# A Nanobody Against a Leucine-Rich Repeat Surface Protein

A phenylalanine in a loop of the target anchors this exercise, with greasy neighbors around it and charged residues not far off. The target is a BspA family leucine-rich repeat surface protein from Olsenella sp. AM30-3LB, perhaps shown here as a single domain. The binder is a nanobody, which reaches its target through three loops, CDR1 to CDR3.

Target sequence: HFDTSQVTDMRWMFRGCESLTSLDVSSFDTSEVTDMDYMFYDCRSLTLLDVSHFDTSKVTSMRNMFYDCSSLNKITFGDKFVIN

Starting binder: QVQLVESGGGSVQAGGSLRLSCAASGSTSSIRAMGWFRQAPGKEREGVAALLAGFGFKYYADSVKGRFTVSLDNAKNTVYLQMNSLKPEDTALYYCAANKNKEIEFGVESIYNYWGQGTQVTVSA

Co-folded model of the target and the binder:
């Protein structure tokens, strides 16, 4: 559990977590985040991800956010998850 | 409403290649995922490949990994399926599908809202 209430940059946060099979980000407060580029880059073993609580209203870039998540079968987005 | 039109199907010998195209038109701005399904005679329709628009994510069924590549041309709202090293087992009617929903389960056809009419791919021994 991490306090992210003042975090503005989540680029690369989980880059290269290749062996991680599950990840609980439900406690993350993304309301001030402006950049999520490559956030889950190369999370090759992750099978599902729930980002339904993410607020991307201030996010200006999400380039390759889920690149090479080769085992990922299911993603859940929320109402505040806007895609540009 | 979204309309999807597939093209590029045809006949090829085993080991060959084909490139399928799927042009999307209509209310396309909120599409979250686009992908490819296939149905061989007498079999259930199965997921082949998919991508999330704008996120760099690509999904592949185990049976096609390393042989098929899915890609998107955002300017043309067109998704492609490059099929290399084709096998007779790849013979099927290939469908393009699109999803606007919040929950995306890439290989599961029930979550896809829009479907094309299909294009036939035939791979001879």
């Amino acid at each position: 559990h991490f306090d992210t209430s003042q975090v503005t940059d989540m680029r690369w946060m989980f880059r290269g977590c290749e062996s991680l099979t599950s990840l609980d980000v439900s406690s993350f407060d993304t309301s001030e985040v402006t950049d999520m580029d490559y956030m889950f880059y190369d999370c090759r073993s992750l099978t599902l991800l729930d980002v339904s609580h993410f607020d991307t209203s201030k996010v200006t870039s999400m380039r390759n956010m889920f690149y090479d998540c080769s085992s990922l079968n299911k993603i859940t987005f929320g109402d505040k998850f806007v895609i540009n | 409403q979204v309309q999807l039109v597939e093209s590029g199907g045809g006949s090829v010998q085993a080991g060959g290649s084909l490139r399928l195209s799927c042009a999307a038109s209509g209310s396309t701005s909120s599409i979250r995922a686009m992908g490819w399904f296939r149905q061989a005679p007498g079999k259930e329709r199965e997921g082949v490949a998919a991508l999330l628009a704008g996120f760099g994510f690509k999904y592949y069924a185990d049976s096609v990994k390393g042989r098929f590549t899915v890609s998107l041309d955002n300017a043309k709202n067109t998704v492609y399926l490059q099929m290399n090293s084709l096998k007779p087992e790849d013979t099927a009617l290939y469908y393009c599908a699109a999803n606007k929903n919040k929950e995306i389960e890439f290989g599961v056809e029930s979550i896809y809202n829009y479907w094309g009419q299909g294009t036939q791919v035939t791979v001879s021994a």

Residues are numbered sequentially along each chain, not by an antibody scheme. Structures and outcomes alike are computed by a model; no assay stands behind them.

That phenylalanine is target F66. In the starting model, binder F55 and F57 (CDR2) both rest on it, and F55 also reaches M62, M65, F81 and I83. Binder R32 (CDR1) lies against F77 and I83. In CDR3, K102 pairs with target D79, E103 pairs with K74, and F106 covers N73 and I75.

Each mutant is compared with the template, the best design so far. Try answering each question before reading on.

## 1. F57L and F106L

Assuming the mutant carrying the F57L and F106L substitutions were built, would it beat the template at binding the target?

Result: Probably not; the prediction puts them about even. In CDR2, L57 keeps the contacts of F57 with target F66, C69 and L72. In CDR3, F106 loses its backbone hydrogen bond with N73 and its packing on N73 and I75, leaving L106 only grazing N73. Binder L52 newly meets F77, which may offset some of that loss. The template is unchanged.

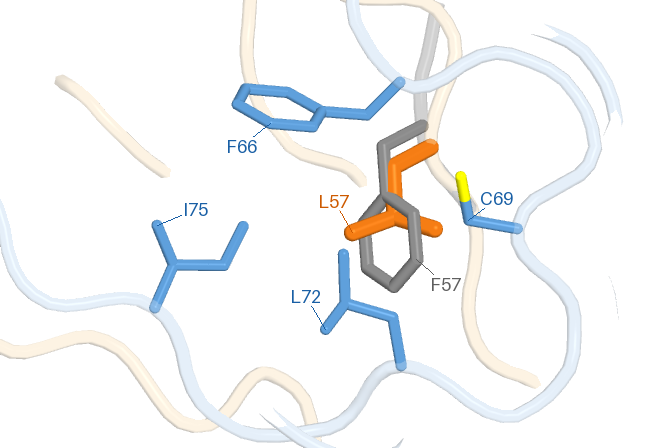
Close-up of F57L, with the old side chain in gray, the new one in orange, and target residues F66, C69, L72 and I75 in blue. Here and below, any dashes link polar atoms that lie close in one sampled model; the discussion ignores those that don't recur across predictions.

## 2. A53P and F55L

If A53P and F55L went into the binder, would the complex with the target be more or less stable?

Result: More stable, by prediction. Both positions are in CDR2. Residue 53 only skims target I83, before and after. L55 keeps the backbone hydrogen bonds with M65 and F66 and still covers M62, M65, F66 and I83, trading F81 for F77. Leucine is greasy but smaller than phenylalanine, which may suit this patch, though the pair cannot be separated here. Both substitutions join the template.

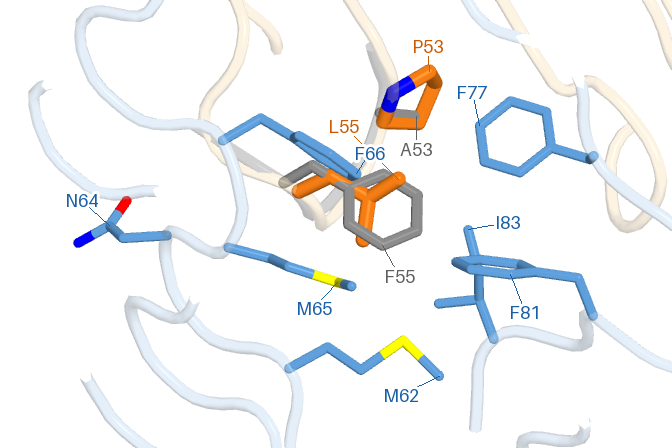
Close-up of F55L and A53P beside target residues M62, N64, M65, F66, F77, F81 and I83.

## 3. F57V

Characterise the binding outcome of F57V.

Result: Impaired binding is predicted. F57 touches target F66, C69 and L72; V57 keeps F66 and L72 but loses C69. Elsewhere, R32 loses a hydrogen bond to the backbone of F81, and L55 loses M65. The likely reason is size: valine is too small to fill the space phenylalanine occupied. F57 stays in the template.

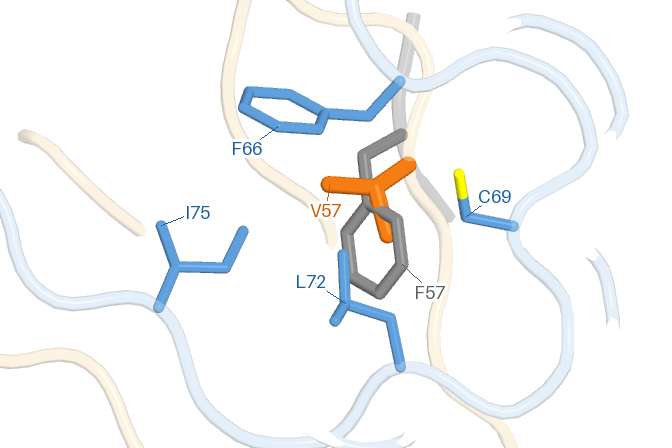
Close-up of F57V beside target residues F66, C69, L72 and I75.

## 4. L55N

Comment on whether L55N favours or disfavours binding to the target.

Result: It is predicted to disfavour binding. L55 sits among target M62, M65, F66, F77 and I83, and its backbone bonds with M65 and F66. The model cannot place N55 reliably, so its new contacts can't be read. Asparagine is polar, and probably a poor match for so greasy a setting. The template keeps L55.

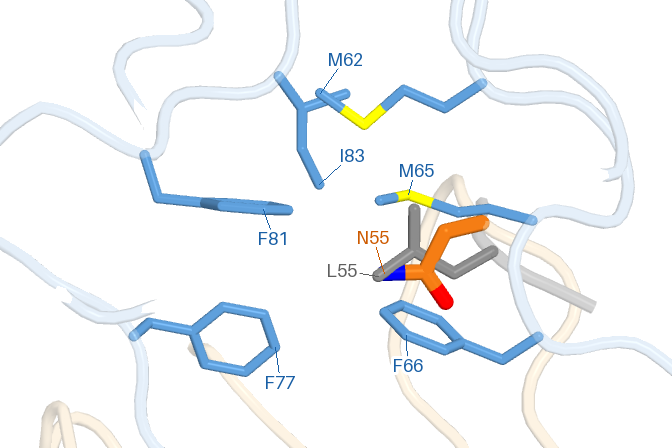
Close-up of L55N beside target residues M62, M65, F66, F77, F81 and I83.

## 5. P53Y and G56F

Could I trouble you to assess whether P53Y with G56F turns this binder into a better or a worse binder?

Result: A worse binder, according to the prediction. Y53 skims target I83 just as P53 does. G56 lies lightly along N64, F66, Y67 and D68, whereas F56 holds no steady contact. Neighboring L55 loses its backbone bonds with M65 and F66 and its packing on M65. Bulk in this tight stretch of CDR2 may disturb L55, but the two substitutions are not separated. Neither is kept.

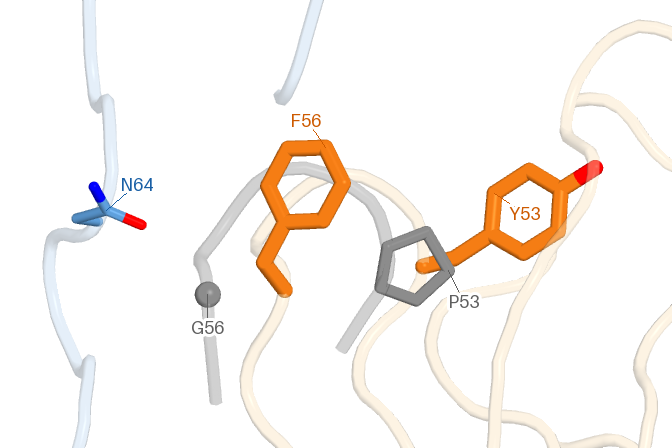
Close-up of G56F and P53Y beside target residue N64.

## 6. F106L

I only have budget for variants that improve binding. Does F106L qualify?

Result: It doesn't; binding is predicted to go down. F106, in CDR3, covers target N73 and I75. L106 keeps the backbone bond with N73 but loses that packing, and K102 no longer packs on D79. Leucine's smaller, non-aromatic side chain probably covers less here. In mutant 1 the same substitution came with F57L, on an earlier template, and broke even. F106 stays.

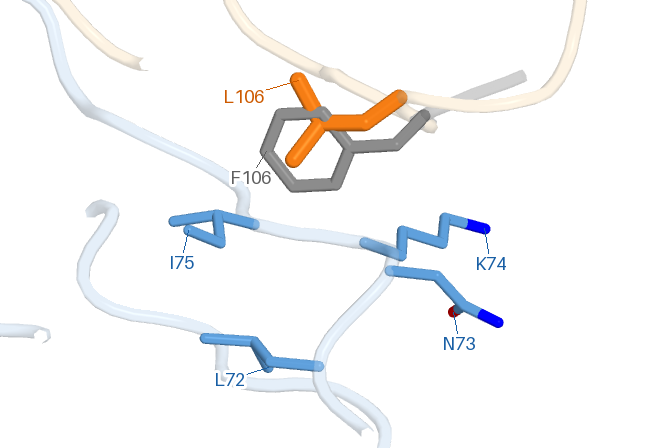
Close-up of F106L beside target residues L72, N73, K74 and I75.

## 7. L55F and Y59F

Assuming the L55F and Y59F mutant were built, would it beat the template at binding the target?

Result: Probably not; it is expected to fall short. F55 restores the starting residue, keeping both backbone bonds and swapping target F77 for F81. Position 59, also in CDR2, skims L72 and N73 either way. The contacts barely differ, so they do not explain the drop. The template keeps L55 and Y59.

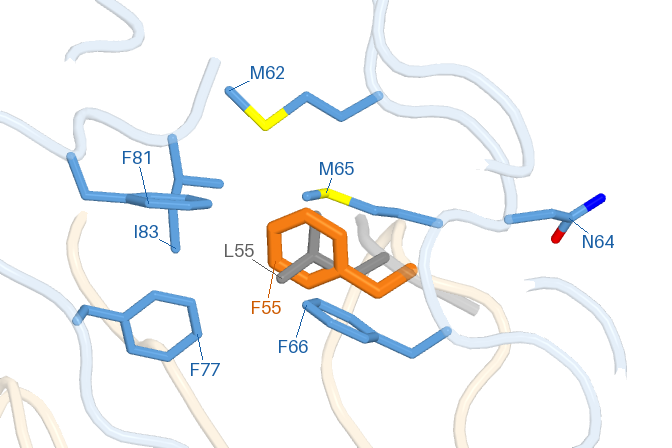
Close-up of L55F beside target residues M62, N64, M65, F66, F77, F81 and I83.

## 8. G56A and I104V

If G56A and I104V went into the binder, would the complex with the target be more or less stable?

Result: About equally stable, by prediction. A56 still lies lightly by target N64, F66 and Y67. In CDR3, V104 keeps the backbone bond with I75 and the packing on F77, as expected of such a similar side chain. L55 loses both backbone bonds and its contact with M65, much as in mutant 5, yet here no penalty shows. The template stands.

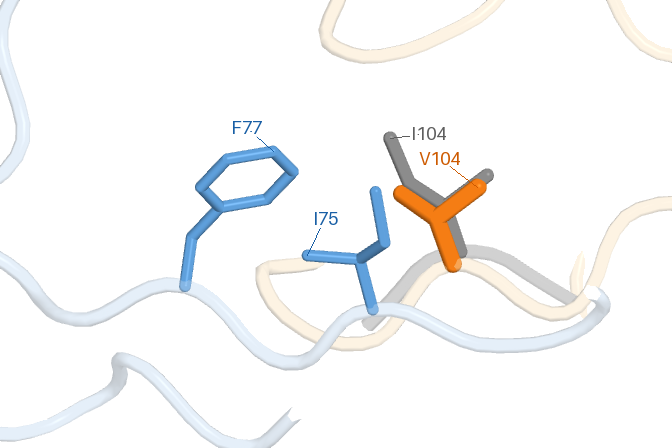
Close-up of I104V beside target residues I75 and F77.

## 9. N99T

Characterise the binding outcome of N99T.

Result: Improved binding is predicted, by a large margin. Position 99, in CDR3, has no steady contact with the target before or after. The one gain is L52 meeting target F77, but mutants 1 and 5 gained that too without improving. The contacts therefore leave this result unexplained. T99 joins P53 and L55 in the template.

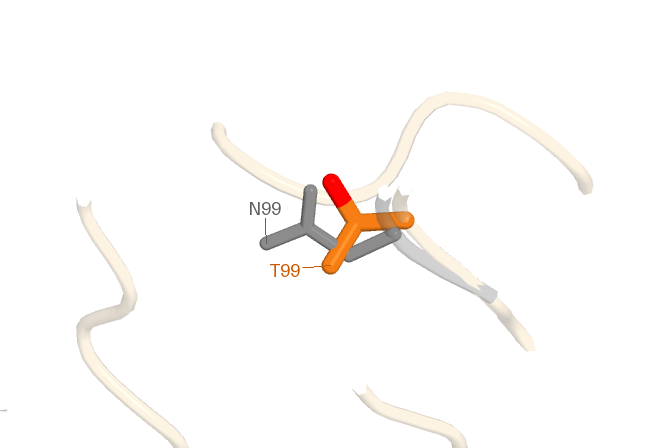
Close-up of N99T, with no target residue close enough to be drawn.

## 10. L55S and F57L

Comment on whether L55S with F57L favours or disfavours binding to the target.

Result: It is predicted to disfavour binding strongly. L55 now reaches target M62, M65, F66, F77, F81 and I83; S55 keeps the backbone bonds but packs only on F66. L57 holds the same three contacts as F57. The small, polar serine probably leaves the greasy patch uncovered, though F57L may contribute. Neither substitution is kept.

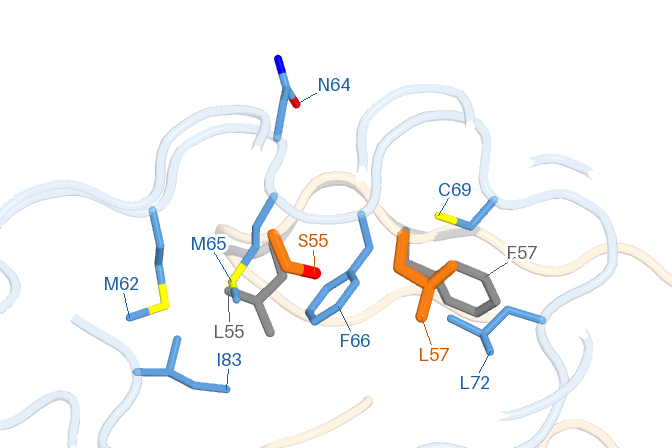
Close-up of L55S and F57L beside target residues M62, N64, M65, F66, C69, L72 and I83.

## 11. R32N and F57L

Could I trouble you to assess whether R32N with F57L turns this binder into a better or a worse binder?

Result: A much worse binder, by prediction. R32 lies against target F77; N32 only grazes I83. L57 again matches the contacts of F57. In CDR3, K102 gives up its salt bridge with D79 for a hydrogen bond to the backbone of G78, and I104 leaves F77. Asparagine is probably too short to replace arginine, but the pair is not untangled. The template keeps both originals.

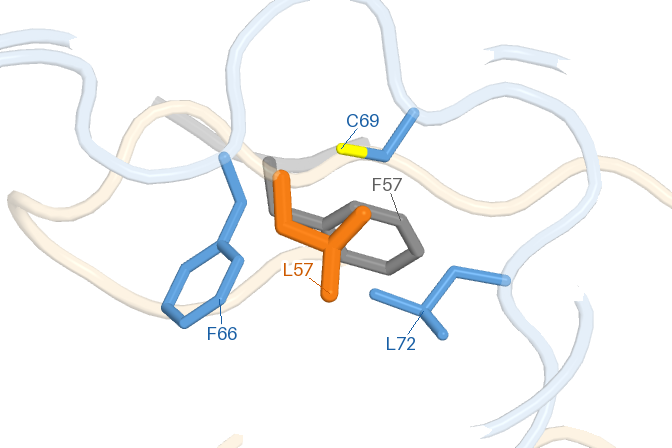
Close-up of F57L beside target residues F66, C69 and L72.

## 12. L55F

I only have budget for variants that improve binding. Does L55F qualify?

Result: It doesn't; binding is predicted to go down. F55 keeps its backbone bonds and most of its packing, losing only target F77, while L52 gains F66. Tested alone, phenylalanine still trails leucine here. Its larger, aromatic side chain may fit less well, but the contacts show little of that. L55 stays.

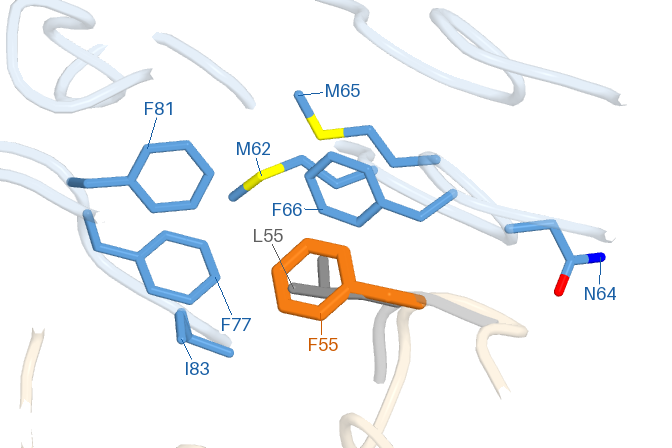
Close-up of L55F beside target residues M62, N64, M65, F66, F77, F81 and I83.

## 13. L52W and L55Y

Assuming the L52W and L55Y mutant were built, would it beat the template at binding the target?

Result: Probably not; it is predicted to fall far short. L52 rests on target I75 and F77, beside the wide footprint of L55. Neither W52 nor Y55 is placed with any certainty in the model, so their contacts cannot be compared. Two bulky aromatics may simply crowd this part of CDR2. Both leucines stay.

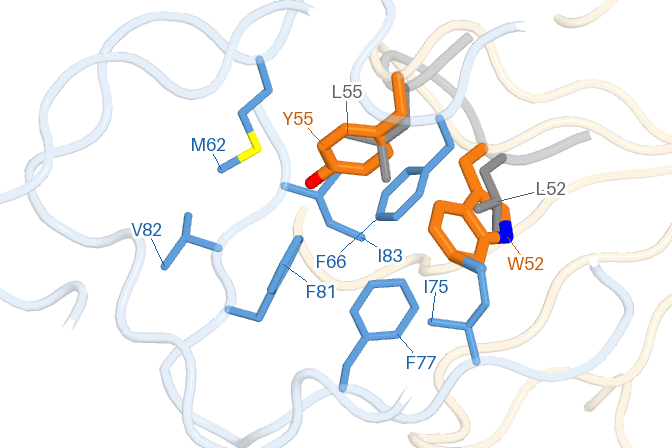
Close-up of L55Y and L52W beside target residues M62, F66, I75, F77, F81, V82 and I83.

## 14. K102L and E109P

If K102L and E109P went into the binder, would the complex with the target be more or less stable?

Result: More stable, by prediction. K102 forms a salt bridge with target D79; L102 gives that up and packs on F77 and G78, keeping the backbone bond with F77. Position 109, also in CDR3, has no steady contact either way. Greasy contact with F77 may outweigh the lost charge pair, though E109P could share the credit. Both substitutions join the template.

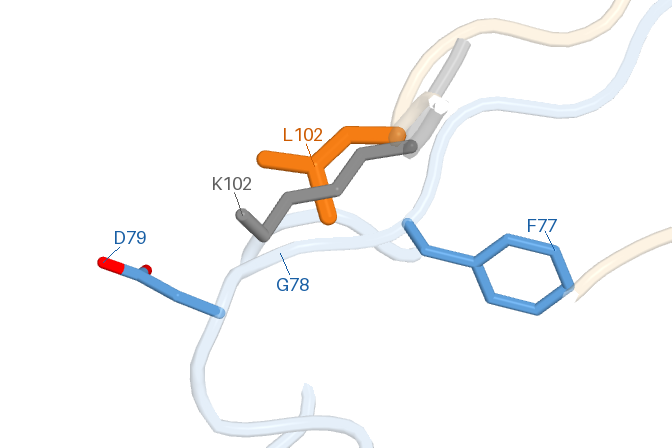
Close-up of K102L beside target residues F77, G78 and D79.

## 15. L52F and L55Y

Characterise the binding outcome of L52F with L55Y.

Result: Severely impaired binding is predicted. F52 keeps target I75 and F77 and adds F66. Y55 keeps its backbone bonds but loses M65, F77 and I83, gaining F81. Tyrosine's polar hydroxyl and extra size are plausible handicaps in this greasy patch, although L52F is not tested alone. The template is unchanged.

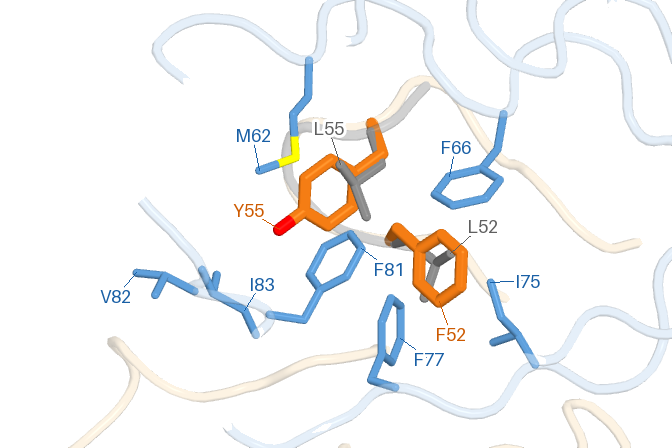
Close-up of L55Y and L52F beside target residues M62, F66, I75, F77, F81, V82 and I83.

## 16. L55K and G56T

Comment on whether L55K with G56T favours or disfavours binding to the target.

Result: It is predicted to disfavour binding strongly. K55 loses all of L55's packing and keeps just one backbone bond, now with target N64. T56 takes over contacts with M62, M65 and F66, but that does not rescue the mutant. A charged lysine is probably costly among greasy residues. Neither substitution is kept.

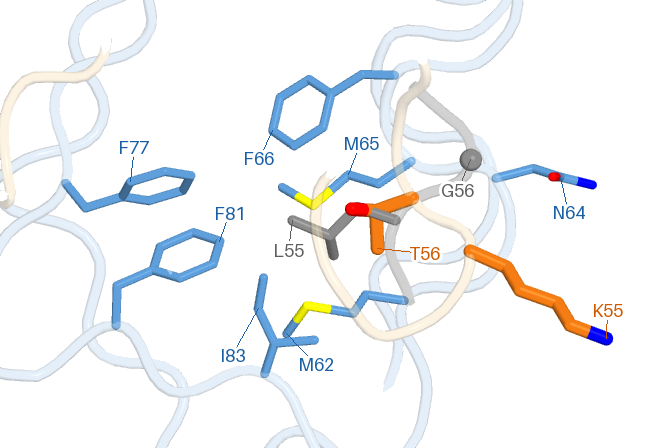
Close-up of L55K and G56T beside target residues M62, N64, M65, F66, F77, F81 and I83.

## 17. L55M and G56S

Could I trouble you to assess whether L55M with G56S turns this binder into a better or a worse binder?

Result: A worse binder, by prediction. M55 still covers target M62, M65, F66 and I83, but loses F77 and both backbone bonds. S56 gains a hydrogen bond to N64. Methionine is greasy too, so the lost bonds may matter more than polarity; which substitution disturbs them is unclear. The template keeps L55 and G56.

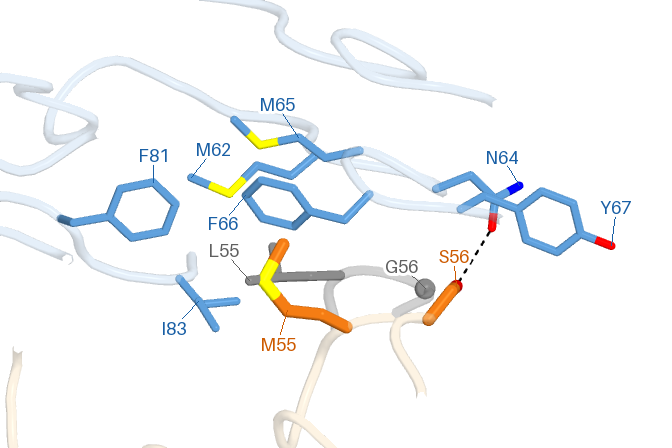
Close-up of L55M and G56S beside target residues M62, N64, M65, F66, Y67, F81 and I83.

## 18. F57L and L102K

I only have budget for variants that improve binding. Does F57L with L102K qualify?

Result: It doesn't; binding is predicted to go down. K102 regains its salt bridge with target D79 and still packs on F77 and G78. L57 keeps F66 and L72 but loses C69. The restored charge pair evidently does not make up the difference, though either substitution could be responsible. F57 and L102 stay.

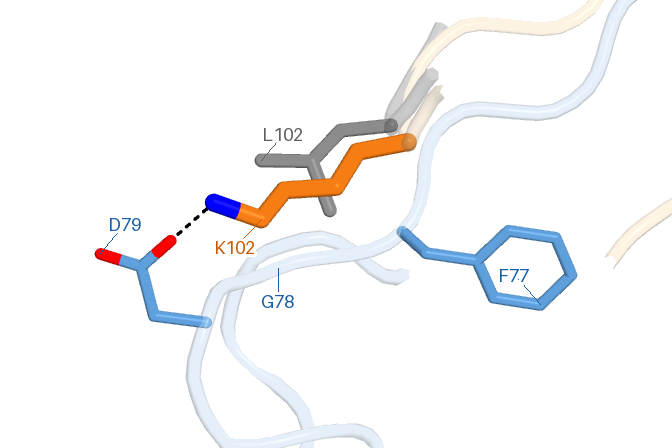
Close-up of L102K beside target residues F77, G78 and D79.

## 19. L55V and G56E

Assuming the L55V and G56E mutant were built, would it beat the template at binding the target?

Result: Probably not; it is predicted to fall short. V55 touches only target F66 and I83 and loses both backbone bonds. The side chain of E56 gains a hydrogen bond to the backbone of N64. Valine is probably too short to span the patch, with G56E a possible accomplice. The template stands.

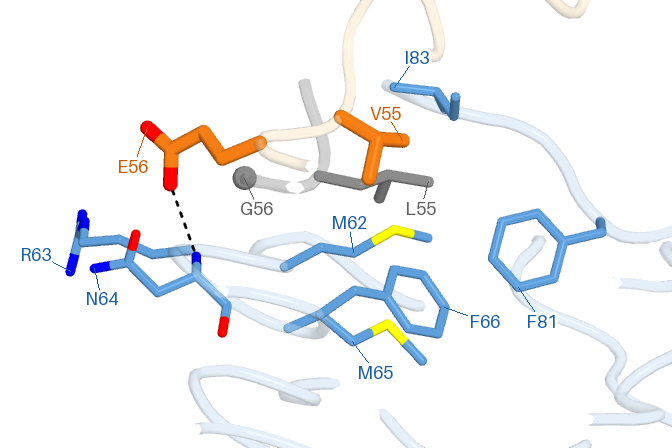
Close-up of L55V and G56E beside target residues M62, R63, N64, M65, F66, F81 and I83.

## What this target wants from a binder

The best design is the template from mutant 14, carrying A53P, F55L, N99T, K102L and E109P. It is predicted to bind far better than the start.

Final binder: QVQLVESGGGSVQAGGSLRLSCAASGSTSSIRAMGWFRQAPGKEREGVAALLPGLGFKYYADSVKGRFTVSLDNAKNTVYLQMNSLKPEDTALYYCAATKNLEIEFGVPSIYNYWGQGTQVTVSA

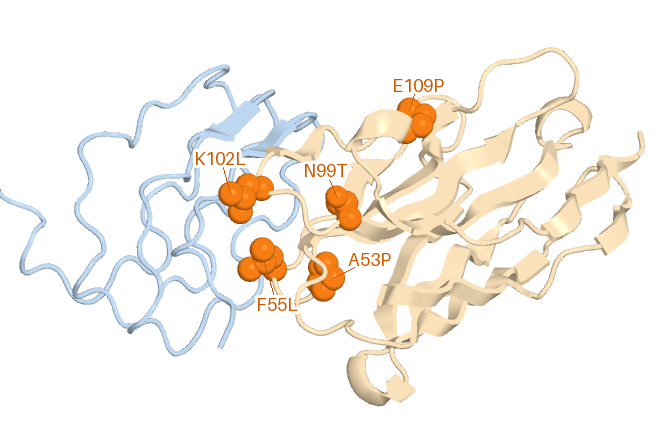
The whole final complex, with the target in pale blue, the binder in pale orange, and the side chains that differ from the start as orange spheres.

Position 55 carries the center of the interface, and the predictions favor leucine there: greasy, mid-sized, and backbone-bonded to target M65 and F66. Phenylalanine trails even when tested alone, as does asparagine. Serine, lysine, tyrosine, methionine and valine all trail too, though each came with a second substitution.

Around it, the predictions favor a large greasy residue at 57. Valine falls short alone, while leucine is never tested alone. Phenylalanine is favored at 106, with some doubt from mutant 1. Leucine at 52 and arginine at 32 look worth keeping, but their replacements were always tested in pairs. At 104, valine appears to be tolerated in place of isoleucine.

At 102, leucine against F77 looks better than lysine paired with D79, again only from paired substitutions. Glycine at 56 is best left small: alanine breaks even in its pair, and larger residues appear only in losing ones. E103 and E105, near target K74 and T76, are untested.

Above all, avoid polar or charged side chains at 55, and don't judge a substitution by contacts alone. N99T touches nothing on the target, yet brings a large predicted gain.